# Tuning a helical minibinder against a ribonuclease P protein

A lone arginine stands out at this binding site, projecting from a helix beside a patch of leucine, isoleucine and alanine. The target is the ribonuclease P protein component from Terriglobales, and the binder is a 78-residue miniprotein.

Target sequence: MSAVPRDQHTFHGYSKEFRLRKHADYDRVYKQGRRQFSQNMTFFVLNRDISGAEPRSVRIGITVGRALGGAVDRNRIKRRMREAVRSGIGLLDPENLPLDIVINPKKPVMKQPFEKLCSEVARGFIQIATQAHAR

Starting binder: DPIERVIRYLQRLERQLRRQGNREAYRSIRSLIKILRRYKSHPGGNEILDPIIAEIIEEKAEDIMREARRSRRRRRRR

Every structure and every effect on binding here is a computational call on a predicted interface, with nothing measured. Each candidate is compared with the parent sequence, meaning the best design so far. Mutations are always in the binder.

## Ser31Glu + Ile35Gln + Lys40Tyr

In the binder's second helix, Ser31 grazes target His133, Ile35 rests on target Leu91 and Ala129, and Lys40 brushes target Arg6. If we introduce these three mutations, what we will see is roughly steady predicted binding, so the parent sequence stays.

Glu31 settles against target His133, and Gln35 hydrogen-bonds to target Thr130 and the Ile126 backbone. Those gains may be offset by lost nonpolar contact, since position 35 leaves target Leu91 and binder Lys60 leaves target Ile126.

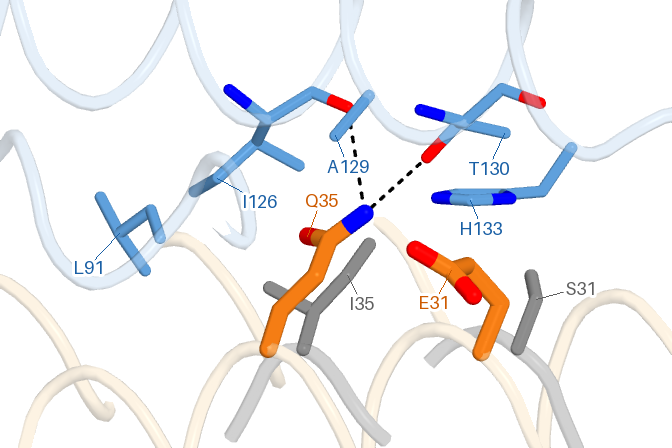
Ile35Gln and Ser31Glu near target Leu91, Ile126, Thr130 and His133, with old side chains gray, new ones orange and target residues blue. Dashes in these pictures mark polar contacts in a single prediction; the text follows the consensus of the predictions, so the two can differ.

## Arg23Trp + Arg38Ala

Both positions are in the second helix, where Arg23 has no lasting partner and Arg38 leans on target Asp93. Per the model, this pair probably lowers affinity for the target, and it is dropped.

The binder docks differently, with Ala38 skimming target Gly90 and Leu91 and Trp23 still off the interface. With the whole arrangement shifted, neither mutation can be singled out.

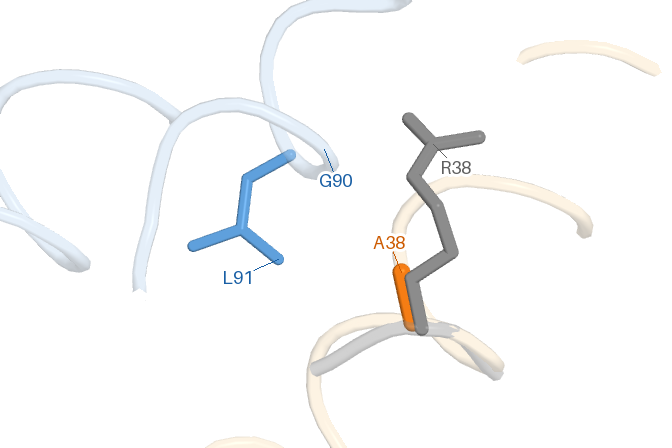
Arg38Ala near target Gly90 and Leu91, with the old binder overlaid on the new pose.

## Asp1Tyr + Ile35Leu + Pro43Tyr

Asp1 is clear of the target, Ile35 touches target Leu91 and Ala129, and the loop residue Pro43 meets target Phe11. The combination is expected to weaken binding and is not kept.

The binder again shifts. Leu35 lies on target Ile126 and Ala129, while Tyr43 only brushes target Leu91 and Ala122. Exchanging a rigid proline for a bulky aromatic may disturb the loop, though the other mutations could contribute.

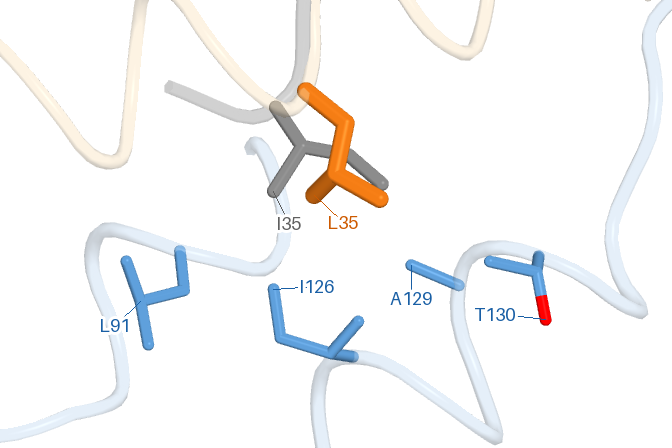
Ile35Leu with target Leu91, Ile126, Ala129 and Thr130.

## Tyr39Trp + His42Asn + Leu49Met

Tyr39 in the second helix contacts target Leu91, His42 in the loop contacts target Gly90, and Leu49 in the third helix contacts target Ser87 and Cys118. Once these mutations are introduced, the design becomes a tighter binder in the model, and this is the new parent sequence.

Trp39 covers target Gly90 as well as Leu91, Met49 keeps leucine's partners, and Asn42 eases away from Gly90. Binder Ile35 trades target Leu91 for Ile126, and binder Ile56 gains target Ala122. A broad ring plausibly suits the exposed backbone at a glycine, but the three mutations share the credit.

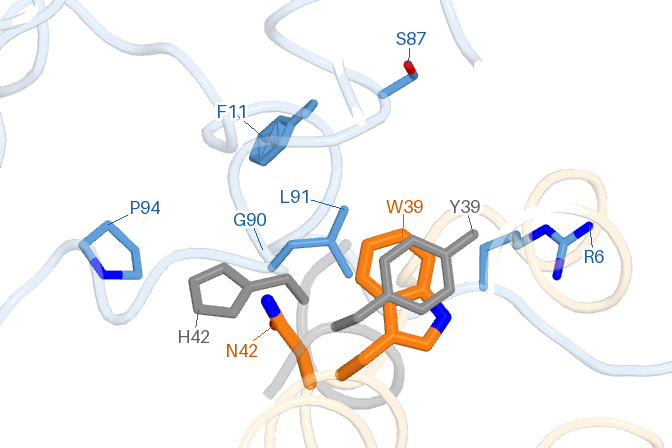
Tyr39Trp and His42Asn near target Ser87, Gly90 and Leu91.

## Glu47Leu + Met49Val

Glu47 sits in the loop without a regular partner, while Met49 reaches target Ser87 and Cys118. If we introduce both mutations, what we will see is looser predicted binding, so the parent sequence stands.

Leu47 finds nothing to touch. Val49 loses target Cys118 and only skims Ser87, and binder Ile35 slips off target Ile126. Valine is probably too short for a gap that leucine and methionine both span.

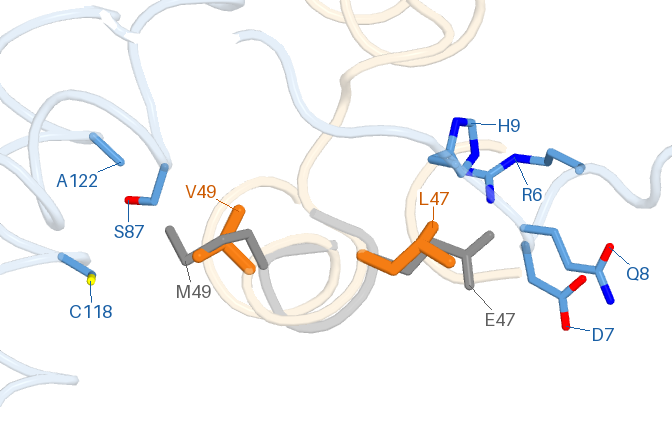
Met49Val and Glu47Leu with target Ser87, Cys118 and Ala122.

## Ser31Ile + Arg38Ala

In this parent sequence, Ser31 touches target His133 and Arg38 forms a salt bridge with target Asp93. Per the model, the pair probably boosts affinity for the target, and both mutations are carried forward.

Ile31 spreads across target Thr130, His133 and Ala134, and Ala38 stays against Asp93 without the charge pairing. Binder Trp39 gains target Ser87 and Gly88, while binder Ile35 moves from target Ile126 to Thr130. Closer seating of the second helix may outweigh an exposed salt bridge. Arg38Ala also appeared in a losing candidate, so its company seems to matter.

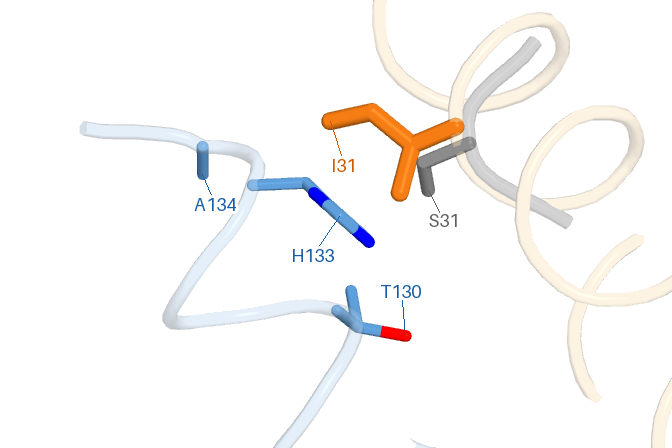
Ser31Ile beside target Thr130, His133 and Ala134.

## Ile31Lys + Pro43Thr

Ile31 lies across target Thr130, His133 and Ala134, and Pro43 now just brushes target Thr10. These mutations are expected to leave binding about as is, and neither is adopted.

Lys31 retains only His133, binder Lys34 loses that same histidine, and Thr43 grazes target Phe11 and Gly90. Isoleucine's wider footprint apparently is not essential, which cautions against crediting it alone for the previous gain.

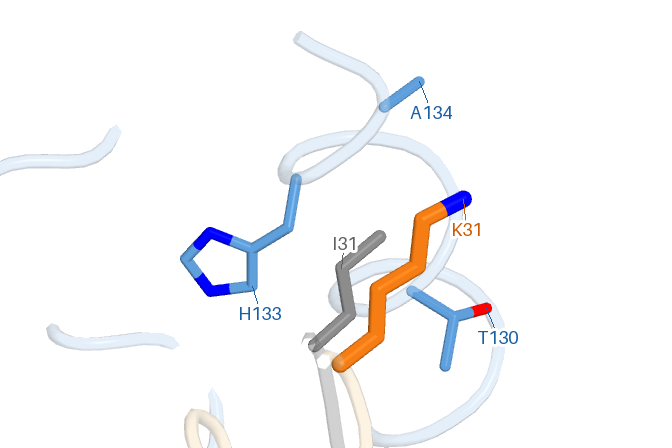
Ile31Lys beside target Thr130, His133 and Ala134.

## Gly44Lys + Ile53Arg

Gly44 in the loop passes lightly over target Thr10 and Phe11, and Ile53 in the third helix sits against target Leu91. Once both mutations are introduced, the design becomes a far weaker binder by prediction and is discarded.

The model cannot place this candidate reliably, so there are no new contacts to read. A charge forced against a nonpolar patch is a likely cause, although losing glycine's flexibility could also hurt.

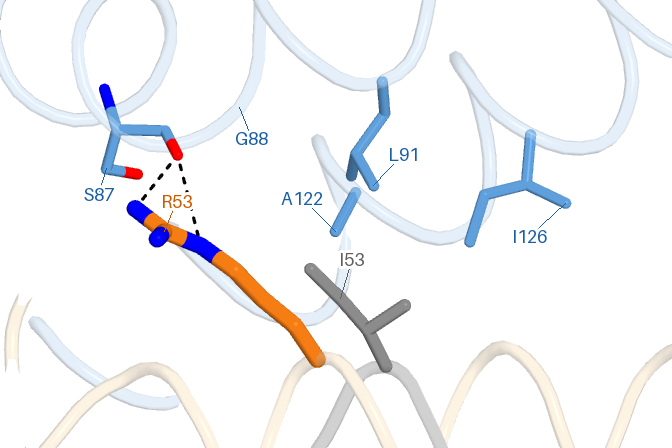
Ile53Arg with target Ser87, Gly88, Leu91, Ala122 and Ile126.

## Lys34Arg + Ile48Thr

Lys34 in the second helix leans on target His133, while Ile48 in the loop has no stable partner. If we introduce this pair, what we will see is essentially steady predicted binding, and the parent sequence is retained.

Arg34 keeps the histidine contact and Thr48 stays off the target. One long, basic side chain seems to serve as well as the other.

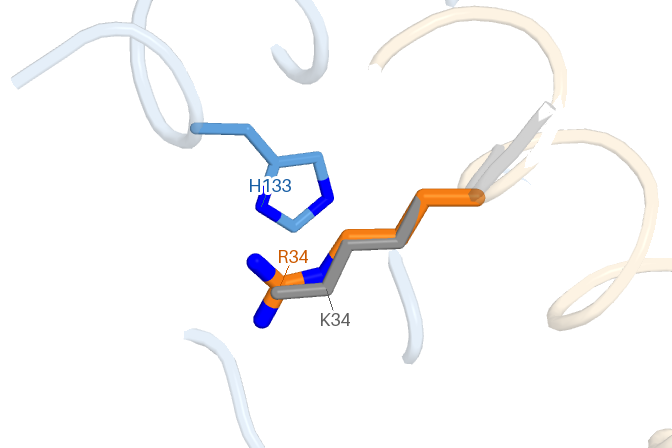
Lys34Arg next to target His133.

## Ile31Leu + Ile56Val + Glu59Lys

Ile31 contacts target Thr130, His133 and Ala134. In the third helix, Ile56 covers target Ala122, Arg123 and Ile126, and Glu59 forms a salt bridge with Arg123. Per the model, these mutations probably lower affinity for the target sharply, and they are rejected.

Leu31 loses Thr130, Val56 loses Ala122, and Lys59 disengages altogether. Putting a positive charge where an acid paired with the arginine is the natural suspect, but the lost packing may add to it.

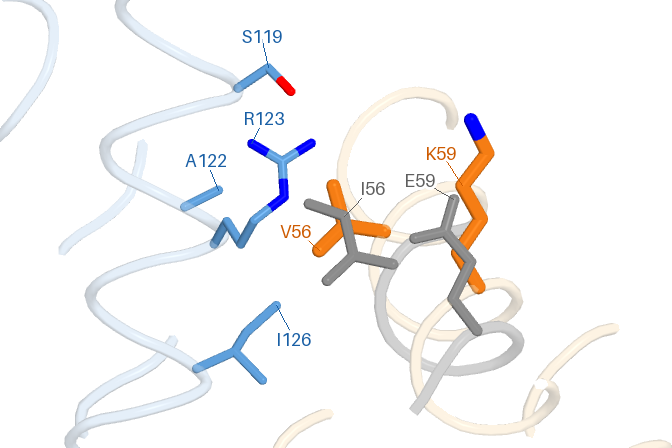
Ile56Val and Glu59Lys near target Ala122, Arg123 and Ile126.

## Ile48Thr + Glu55Asp + Asp63Gln

Ile48 in the loop and Glu55 and Asp63 in the third helix all lack persistent target contacts. Mutating them is expected to leave binding much as is, so the parent sequence carries on.

The replacements also stay clear of the target, which probably explains the indifference.

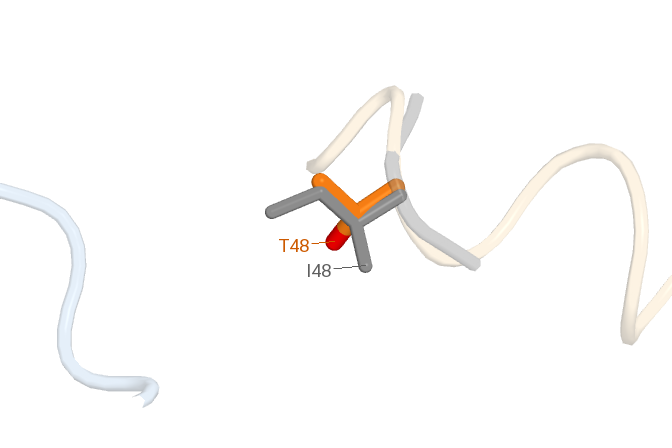
Ile48Thr, with no target residue close enough to draw.

## Asp1Ser + Lys34Arg + Ile53Val

Asp1 is free of the interface, Lys34 touches target His133, and Ile53 touches target Leu91. Once these mutations are introduced, the design is predicted to be neither a tighter nor a weaker binder, and they are set aside.

Arg34 and Val53 keep their partners, and binder Ile35 regains target Ile126. Valine preserves isoleucine's branched, nonpolar character, which appears sufficient here.

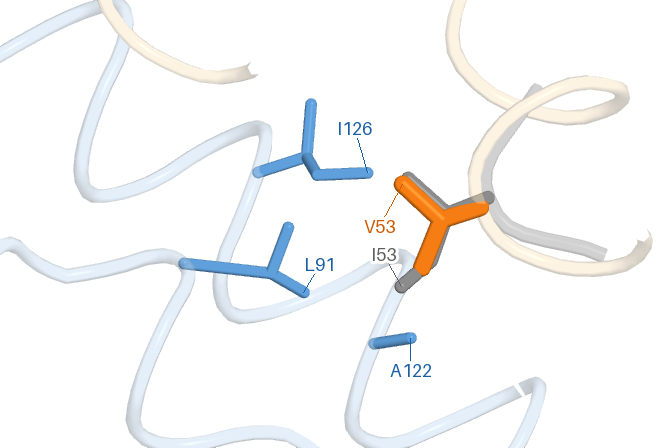
Ile53Val with target Leu91, Ala122 and Ile126.

## Trp39Tyr + Asn46Ser

Trp39 covers target Ser87, Gly88, Gly90 and Leu91, while Asn46 in the loop brushes Ser87. If we introduce both mutations, what we will see is nearly steady predicted binding, leaving the parent sequence in place.

Tyr39 keeps Gly90 and Leu91, hydrogen-bonds to target Arg6, and makes a backbone-to-backbone hydrogen bond with Gly90. Ser46 meets target Ala3 and Val4, and binder Asp50 forms a salt bridge with Arg6. These additions may compensate for the smaller ring and for binder Met49 leaving target Ser87.

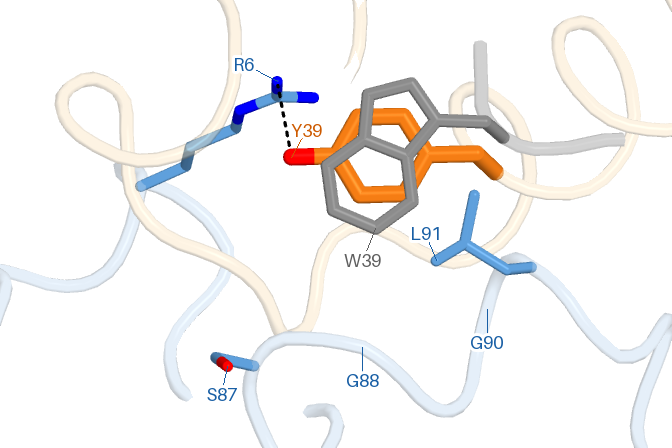
Trp39Tyr with target Arg6, Ser87, Gly88, Gly90 and Leu91.

## Asn46Lys + Ile56Met

Asn46 has a faint contact with target Ser87, and Ile56 rests on target Ala122, Arg123 and Ile126. Per the model, this pair probably does not alter affinity for the target, and it is not taken up.

Lys46 loses touch with the target. Met56 keeps isoleucine's partners and adds target Ser119, which binder Ile52 gives up, so contact seems merely to be redistributed.

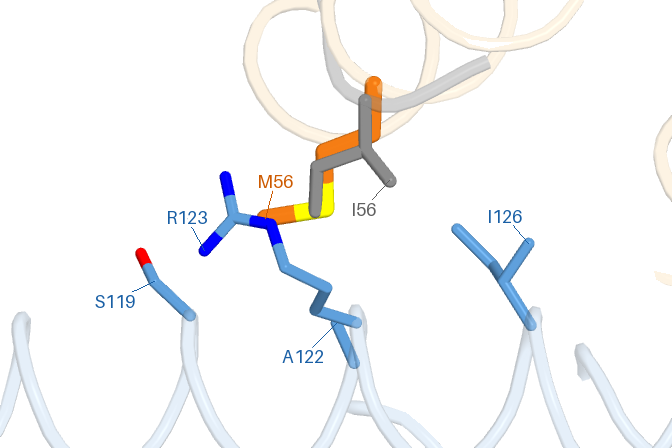
Ile56Met against target Ser119, Ala122, Arg123 and Ile126.

## Asn42Gln + Ile53Tyr

Asn42 now lies against target Gly90, and Ile53 against target Leu91. The two mutations are expected to weaken binding, and the parent sequence stays.

Gln42 keeps Gly90. Tyr53 touches target Gly88, Leu91 and Ala122 and hydrogen-bonds to the backbone of Ser87 and Gly88. However, binder Ile35, Trp39 and Met49 lose target Thr130, Gly88 and Ser87, respectively. The large ring probably makes its contacts by crowding out its neighbors.

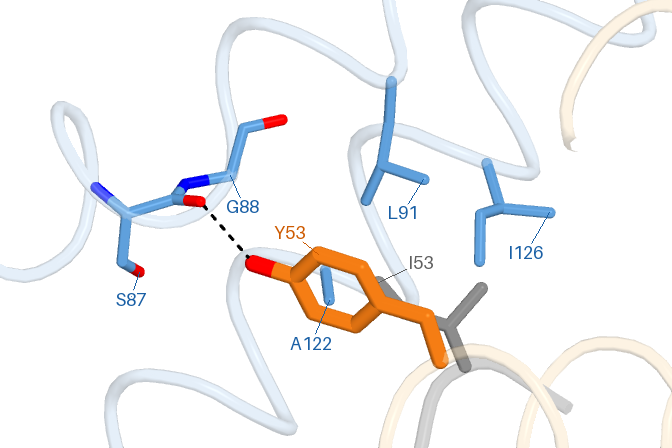
Ile53Tyr among target Ser87, Gly88, Leu91 and Ala122.

## Asn42Ala + Asn46Thr

In the loop, Asn42 contacts target Gly90 and Asn46 skims target Ser87. Once both mutations are introduced, the modelled binder is neither appreciably tighter nor weaker, so neither is kept.

Ala42 and Thr46 touch those same residues only lightly. Neither asparagine side chain appears to contribute much.

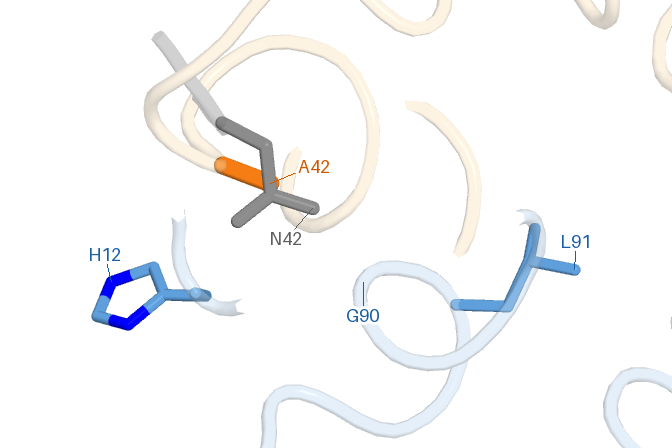
Asn42Ala near target His12, Gly90 and Leu91.

## Lys34Arg + Ile53Val

Lys34 meets target His133 and Ile53 meets target Leu91, this time with Asp1 left alone. If we introduce just this pair, what we will see is steady predicted binding, and the parent sequence remains.

Both contacts survive, supporting the idea that these conservative swaps are tolerated.

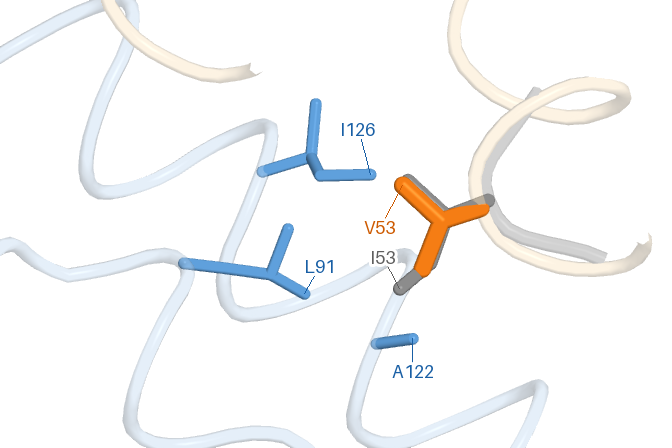
Ile53Val near target Leu91, Ala122 and Ile126.

## Leu32Arg + Ile56Leu

Leu32 in the second helix grazes target Thr130, while Ile56 contacts target Ala122, Arg123 and Ile126. Per the model, the pair probably lowers affinity for the target, and it is dropped.

Arg32 presses closer to Thr130 and Leu56 keeps the same partners, but binder Lys60 loses both its contact with target Ile126 and its hydrogen bond to target Gln127. That loss may explain the decline, and either mutation could be behind it.

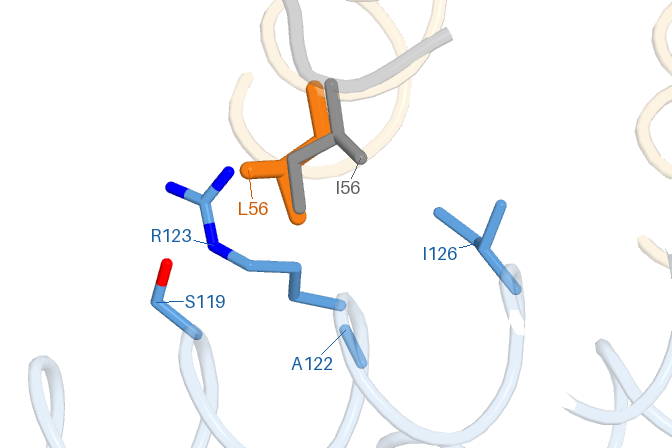
Ile56Leu with target Ser119, Ala122, Arg123 and Ile126.

## Leu32Phe + Ala38Leu + Ile53Ser

Leu32 lightly touches target Thr130, Ala38 sits by target Asp93, and Ile53 contacts target Leu91. Together, the mutations are expected to weaken binding severely, and they are not kept.

No trustworthy docking arrangement emerges. Serine would remove nonpolar cover from Leu91, consistent with position 53 favoring isoleucine or valine, but added bulk at 32 and 38 could also be responsible.

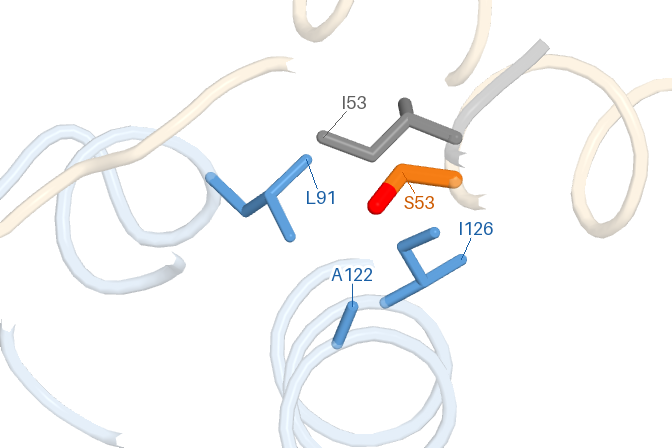
Ile53Ser near target Leu91, Ala122 and Ile126, with the variant overlaid on the earlier design's pose.

## The best design

The best design carries Ser31Ile + Arg38Ala + Tyr39Trp + His42Asn + Leu49Met. It is predicted to bind far better than the starting design, and the model is confident in its interface.

Final binder: DPIERVIRYLQRLERQLRRQGNREAYRSIRILIKILRAWKSNPGGNEIMDPIIAEIIEEKAEDIMREARRSRRRRRRR

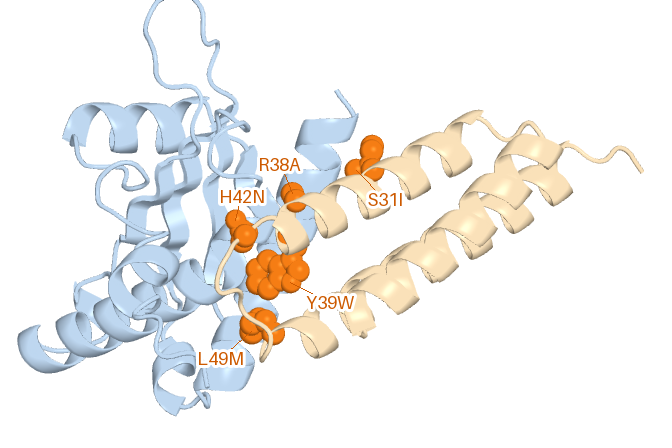
The final complex, with the target pale blue, the binder pale orange and the side chains that differ from the start as orange spheres.

## What this target wants from a binder

The predictions favor nonpolar cover of target Leu91 and Ile126, with polar partners at the edge. Because mutations came in groups, each positional preference is an inference.

In the binder's second helix, they favor an aromatic at 39, tryptophan or tyrosine, over target Gly90 and Leu91. Ile31 and Ile35 follow the target helix from Ala129 to Ala134, though lysine is tolerated at 31. Lysine or arginine serves at 34, and alanine can suffice at 38.

In the third helix, they favor methionine or leucine at 49 to reach target Cys118, isoleucine or valine at 53 against target Leu91, and isoleucine or methionine at 56. Binder Ile52 and Ile57 add packing against target Ser119 and Ile126. Binder Glu59 pairing with target Arg123 and binder Lys60 bonding to target Gln127 both look worth preserving.

The predictions disfavor a charged, small polar or bulky aromatic residue at 53, a short one at 49, and a positive charge at 59. Larger residues at 32 also appear only in losing candidates. Positions 42, 46, 48, 55 and 63 look forgiving, and extra hydrogen bonds bring no predicted gain when they come at the cost of existing packing.